The target is a DUF5063 domain-containing protein from Bacteroidota.

Target sequence: MQEEGTPVHNYVYSSALVEFVRAANAFCAFLEQLKDTEGRTFIVDSVKHLSTVYASIINTGETEPVLESPSEPAVTEQEWSELFQRIAMILGPYNDILRMVDEGEFDRSELVNHTISEDLADIYQELRDFTTIYSRGMEELMNDAAWELKEHFAEHWGAKLLRALQALHLLYVRGIDPGEKE

Starting minibinder sequence: MRERLSSYGRRFPFDRAPLYPVYMPRYRAMGLSEEEAEERFERAIARRRREDEEYNALRLRLAARRR

In silico complex, binder last:
């Protein structure tokens, strides 16, 4: 038995959160290591990583913040932009997610342009900001970063993950290989 | 610096420059005129700006819950 654990201690070292951290680090490392990655391999590996991240975050428990200050970001604008562009280059024309959105007020539809690269870069930012704090081992900071990440998952990056995963799933089942000429 | 950290999904002012080199060549390849491409790009930017505003509102709500 470890010493009596505070709720914060027990939460940040819970097996569910530790498993999520492992998945988040693997996802971030996968994206950080893209260089001459084959387009087909990128699609398949992205589907696997996104699925694992999504399932593992759902499995984590709930917590409450204990500090007054928001967590510090880590990913820079340059890092975000470089990743965004690298993924876009890998996927080429398959990077686009075009949606017709009906706002409902004036019988109008708008073509809304998303990209897989933008969604993945946004998810990367959320996860790498979190894993950076988690790696410092300061339990109250780890707890609050996880709390923020879960709130952001509900309102922000969860939907981006599902949008990107749906687009990548379709590329996967259609056998798309972005590196091949038409 | 902390003020130069990524603005996407953050409270920092939105920067359209990273998106331009990805979206605009695509629109041009589709055969859009420069004017049509710019209009399509501005809609993508407007969408991103709304997302950033929603994210910043979330950040404020979370800050209020800490107190």
């Amino acid at each position: 038995m470890q010493e009596e654990g505070t709720p914060v201690h027990n939460y940040v070292y819970s097996s569910a959160l530790v498993e999520f951290v492992r998945a988040a680090n693997a996802f971030c490392a996968f994206l950080e290591q893209l260089k001459d990655t084959e387009g087909r391999t990128f699609i398949v590996d992205s589907v696997k990583h996104l699925s694992t991240v999504y399932a593992s975050i759902i499995n984590t428990g709930e917590t409450e913040p204990v500090l007054e200050s928001p967590s510090e970001p880590a990913v820079t604008e340059q890092e975000w932009s470089e990743l965004f562009q690298r993924i876009a280059m890998i996927l080429g024309p398959y990077n686009d997610i075009l949606r017709m959105v009906d706002e409902g007020e004036f019988d109008r539809s708008e073509l809304v342009n998303h990209t897989i690269s933008e969604d993945l870069a946004d998810i990367y930012q959320e996860l790498r900001d979190f894993t950076t704090i988690y790696s410092r081992g300061m339990e109250e900071l780890m707890n609050d970063a996880a709390w923020e990440l879960k709130e952001h998952f509900a309102e922000h990056w969860g939907a981006k993950l599902l949008r990107a995963l749906q687009a990548l799933h379709l590329l996967y089942v259609r056998g798309i290989d972005p590196g091949e000429k038409e | 610096m902390r003020e130069r950290l990524s603005s996407y999904g953050r409270r920092f002012p939105f920067d359209r420059a990273p998106l331009y080199p990805v979206y605009m060549p695509r629109y041009r390849a589709m055969g859009l005129s420069e004017e049509e491409a710019e209009e399509r790009f501005e809609r993508a930017i407007a969408r991103r700006r709304r997302e950033d505003e929603e994210y910043n509102a979330l950040r404020l709500r979370l800050a209020a819950r800490r107190r």

All structures and effects on binding described here were computed, and none has been tested by experiment.

The first mutant combined Y55F and L62A in the binder's third helix, and predicted binding was weaker than for the starting design, which remained the reference. Tyr55 had hydrogen-bonded to the target's Glu126. Phenylalanine, lacking the hydroxyl, could only pack against the target's His152 and His156. The small Ala62 still touched the target's Trp147 but no longer reached Glu151. Either loss could have contributed.

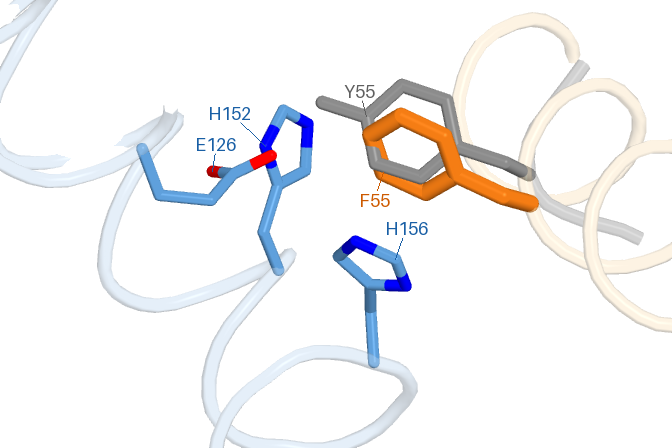
Y55F near the target's Glu126, His152 and His156, with the old side chain in gray, the new one in orange and target residues in blue. In every panel, a dashed line is a polar contact in that particular model; the text follows the consensus of the predictions, so the two can differ.

With Y27F in the second helix and I45V in the third, computed binding went up. Phe27 gave up the tyrosine's hydrogen bond to the target's Asn113 but kept packing against it, so that bond appeared dispensable. Neither isoleucine nor valine at binder position 45 made steady contact with the target. The contacts did not explain the gain, but both replacements were carried forward in the new reference.

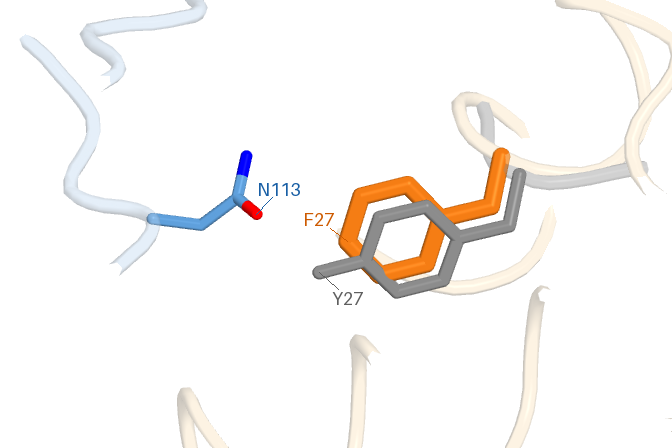
Y27F beside the target's Asn113.

P18L and L19Q, neighbors in the second helix, were predicted to be very harmful together. Pro18 had only grazed the target, whereas Leu18 packed against its Glu77. Leu19 had rested on the target's Phe84, and the polar Gln19 hydrogen-bonded to Ser81 instead. The binder also shifted on the target. Losing a hydrophobic partner for the Phe84 ring was a plausible cause, although the added bulk at position 18 may also have mattered.

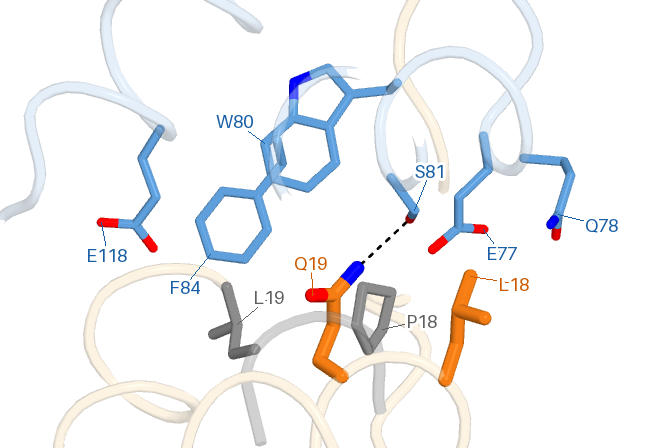
P18L and L19Q with the target's Glu77, Trp80, Ser81, Phe84 and Glu118.

Predicted binding was also much weaker for the mutant carrying L19T and R47F. Thr19 still touched the target's Phe84, but with a shorter, more polar side chain. In the third helix, Arg47 had formed a salt bridge with the target's Glu118 and a hydrogen bond to the backbone of Asn113. Phe47 lost both, while keeping the packing on the target's Val112 and His114 and adding Val101. This mutant alone could not show which replacement was costly.

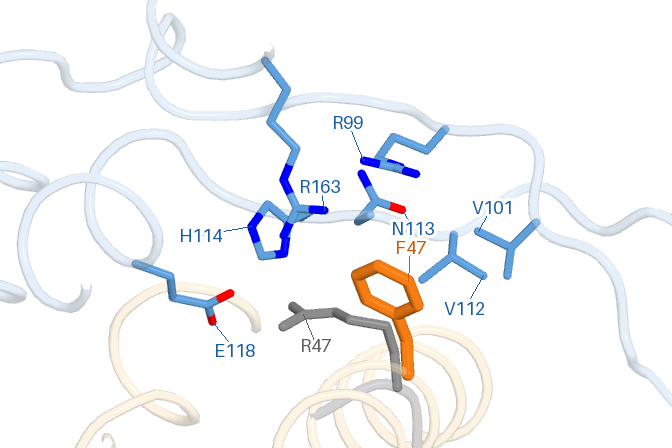
R47F among the target's Val101, Val112, Asn113, His114 and Glu118.

Y8F in the first helix, paired with R48Y in the third, sent computed binding sharply down. Tyr8 had packed against the target's Thr76, while Phe8 found no steady partner. Arg48 had lain against the target's Trp80 and formed salt bridges with Glu118 and Asp122. The uncharged Tyr48 merely brushed Glu118, and leaving this acidic patch without its arginine seemed the larger loss.

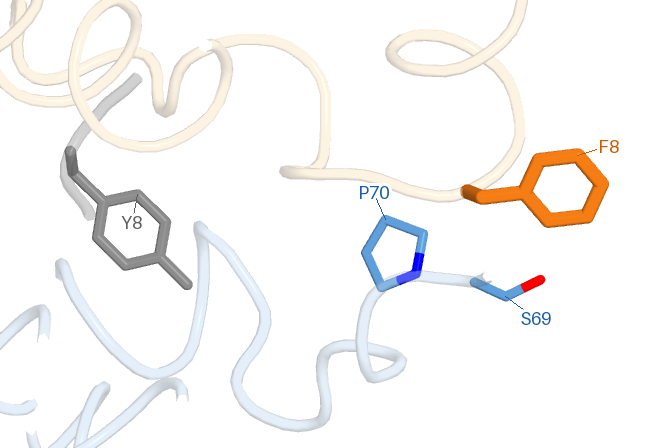
Y8F near the target's Ser69 and Pro70, with the old binder superimposed on the new pose.

The combination of R48F and Y55S was predicted to be very harmful. Phe48 preserved the packing on the target's Trp80 and Glu118 but could form no salt bridges. Ser55 was too short to replace the tyrosine's hydrogen bonds to the target's Glu126 and His152, and it scarcely reached His156. The result fitted a need for charge at binder position 48, for a large side chain at 55, or for both.

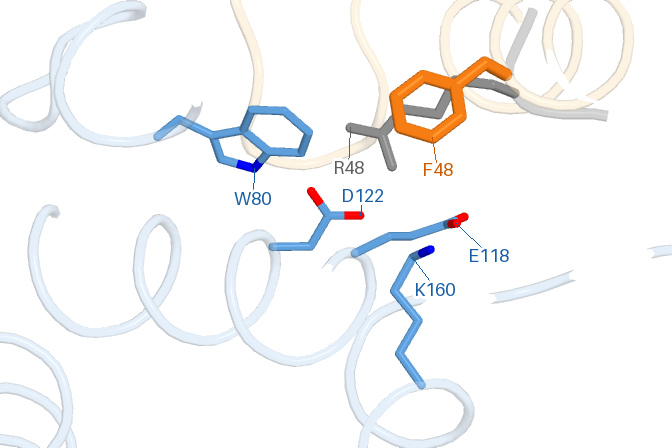
R48F with the target's Trp80, Glu118, Asp122 and Lys160.

When R47F was paired with R2L, predicted binding was essentially unchanged, and the reference was kept. Arg2, in the first helix, had hardly touched the target's Glu72, and Leu2 made no steady contact. Phe47 again traded polar bonds for packing on the target's Val101, alongside Val112 and His114. Position 47 therefore seemed to tolerate an aromatic ring, which pointed to L19T as the likelier cause of the earlier drop with L19T and R47F.

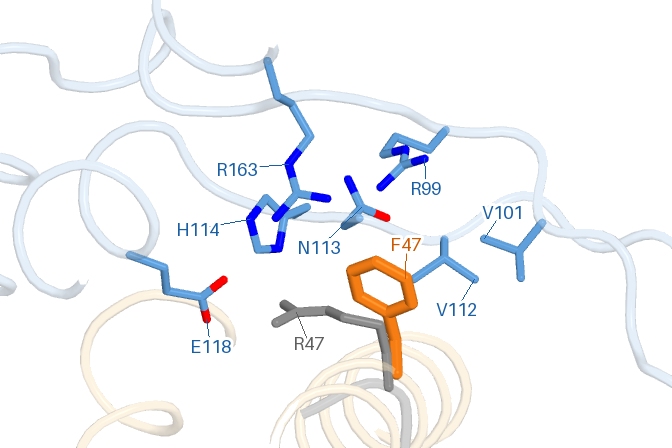
R47F against the target's Val101, Val112 and His114, with Asn113 and Glu118 nearby.

Computed binding went down with D15G, in the loop before the second helix, and M30F, within that helix. Gly15 removed a negative charge close to the target's Glu77, which might have been expected to help. Met30 had only skimmed the target's Asp96, and Phe30 had no steady contact. These contacts offered no clear explanation, though glycine may have made the loop too flexible.

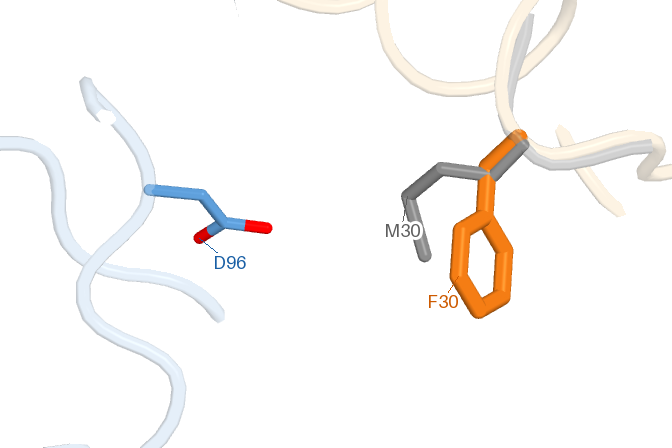
M30F near the target's Asp96.

Y23L in the second helix and E51K in the third gave far weaker predicted binding. Tyr23 had packed on the target's Asn113 and Thr115 and hydrogen-bonded to Glu118, while Leu23 retained only a faint contact with Thr115. Glu51 had formed a salt bridge with the target's Lys160, despite lying near the acidic Glu118 and Asp122. Lys51 put a positive charge beside Lys160 instead. Both the lost aromatic contact and the reversed charge were plausible costs.

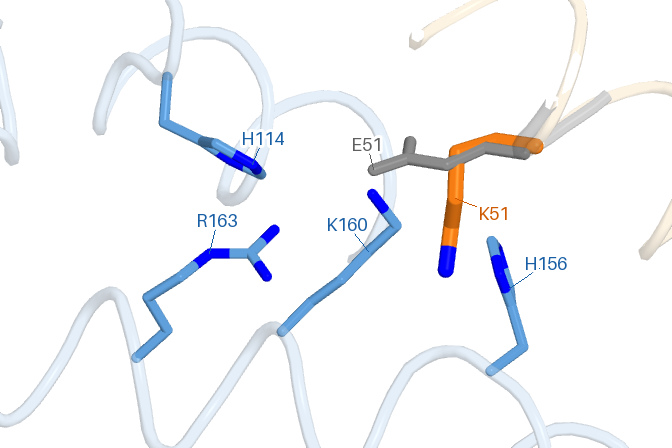
E51K with the target's His114, His156, Lys160 and Arg163.

The mutant with L58R and L62Q, late in the third helix, was predicted to bind more weakly. Arg58 kept the leucine's contact with the target's Glu155 but lost His152. Gln62 stayed on the target's Trp147 and gained a hydrogen bond to Glu155, but left Glu151. As with L62A, the result suggested that leucine suited this surface, since it can cover both aromatic rings and the carbon portions of glutamates.

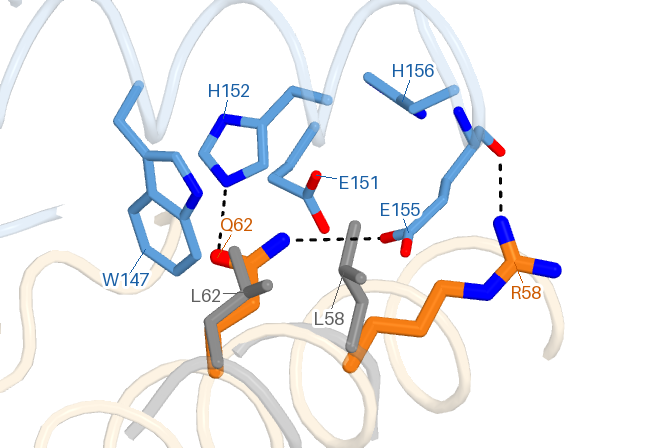
L58R and L62Q along the target's Trp147, Glu151, His152, Glu155 and His156.

P18A in the second helix and D52G in the third were together predicted to be helpful. Where Pro18 had made only glancing contacts, Ala18 packed on the target's Ser81, Phe84 and Gln85, and a backbone hydrogen bond formed with Gln85. Binder position 52 had no steady contact before or after. The pose shifted, and the binder's loop made new contacts: Arg11 with the target's Gln125, Phe12 with His156, and Pro13 with Trp80. Alanine may have let the helix sit closer, although D52G could have contributed indirectly. This mutant became the reference, retaining Y27F and I45V.

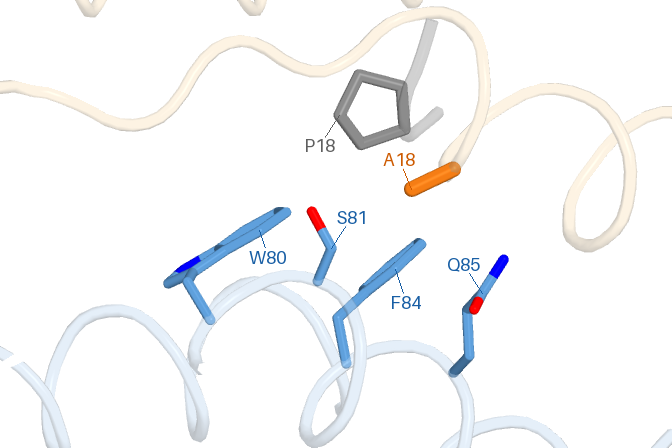
P18A against the target's Trp80, Ser81, Phe84 and Gln85.

Against this reference, L19V and R40N brought computed binding down steeply. Leu19 had spanned the target's Phe84 and Glu118, but the shorter Val19 reached only Phe84. In the third helix, Asn40 lost the arginine's hydrogen bond to the target's Asn113. Every mutant that replaced Leu19 had now fared much worse, suggesting that its length mattered as well as its hydrophobicity, though each carried a second replacement.

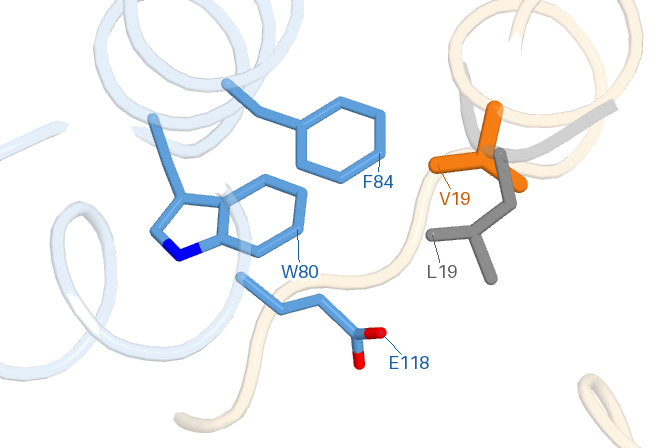
L19V with the target's Trp80, Phe84 and Glu118.

The loop replacements F12Y and D15P were predicted to be harmless, but no better than the reference, which stayed. Tyr12 kept the packing on the target's His156 and added hydrogen bonds to Asp122 and Lys160. Pro15 remained against the target's Glu77 and exchanged a hydrogen bond to Ser81 for packing on Trp80. Elsewhere, the binder's Ala18 lost contact with the target's Phe84, so gains and losses may have canceled.

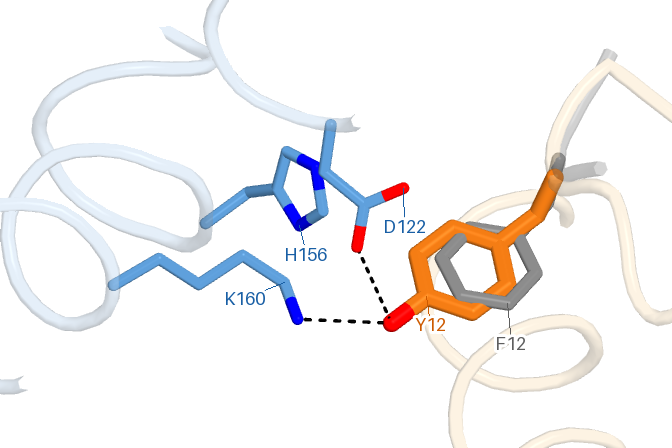
F12Y beside the target's Asp122, His156 and Lys160.

Combining D15P with S7R in the first helix left computed binding about level, and neither replacement was kept. Ser7 had no steady contact, and Arg7 only brushed the target's Pro70. Pro15 again packed on the target's Glu77 and Trp80. Proline thus appeared acceptable at position 15 with either partner, suggesting that the aspartate's hydrogen bond was not essential.

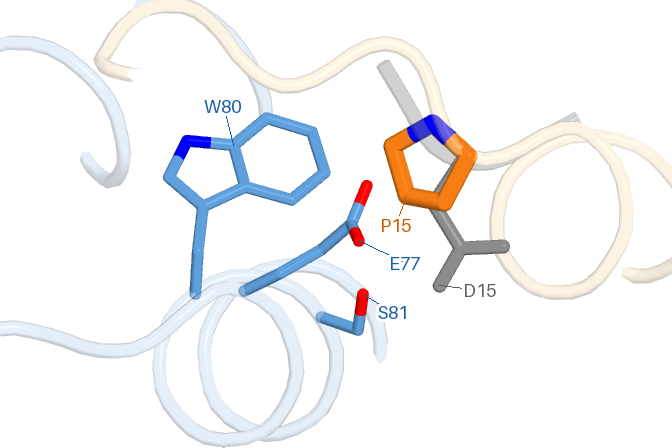
D15P with the target's Glu77, Trp80 and Ser81.

Predicted binding was much weaker with R10K in the loop and R48Q in the third helix. Arg10 had formed salt bridges with the target's Glu126 and Asp129, whereas Lys10 paired with Asp122, close to the like-charged Lys160. Gln48 hydrogen-bonded to the target's Glu118 but lost the arginine's salt bridges and its packing on Trp80. The binder shifted, and its Arg11, Phe12 and Pro13 each lost a contact. As in the other Arg48 mutants, a neutral side chain seemed a poor substitute, although R10K may have shared the cost.

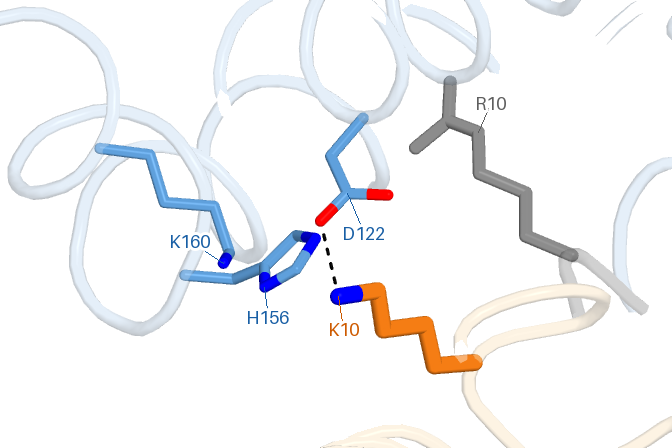
R10K near the target's Asp122, His156 and Lys160, with the old binder superimposed on the new pose.

The best design overall carried P18A, Y27F, I45V and D52G. It had a confidently modeled interface and much stronger predicted binding than the starting design.

Final sequence: MRERLSSYGRRFPFDRAALYPVYMPRFRAMGLSEEEAEERFERAVARRRREGEEYNALRLRLAARRR

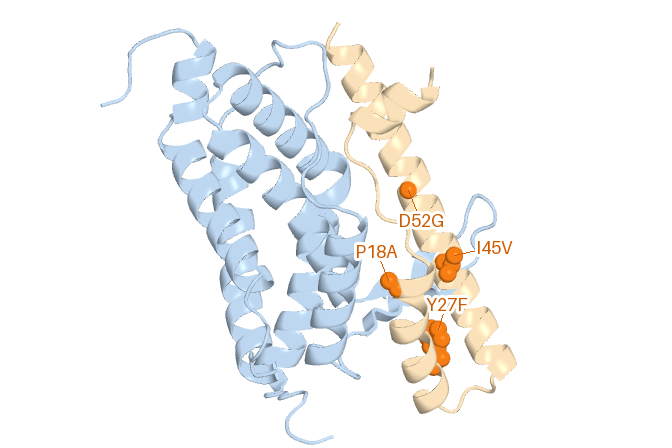
The whole final complex, with the target in pale blue, the binder in pale orange and the side chains that differ from the start as orange spheres.

Because replacements always came in pairs, the preferences at single positions are inferences. Around the target's Phe84, the predictions favor a small alanine at binder position 18 and a full-length leucine at 19, with Val22 packing alongside. At the target's acidic Glu118 and Asp122, they favor arginine at binder position 48, with Tyr23 also bonding to Glu118. The binder's Glu51 complements the target's Lys160, and its Arg10 complements Glu126 and Asp129. Along the target helix running from Trp147 to His156, they favor tyrosine at binder position 55 and leucines at 58 and 62.

Phenylalanine appears sufficient at binder position 27, and there seems to be room for tyrosine at 12, proline at 15 and phenylalanine at 47. The predictions argue against shortening Leu19 or making it polar, neutralizing Arg48, reversing the charge at 51, and trimming the side chains at 23, 55 and 62 or making the leucines at 58 and 62 polar.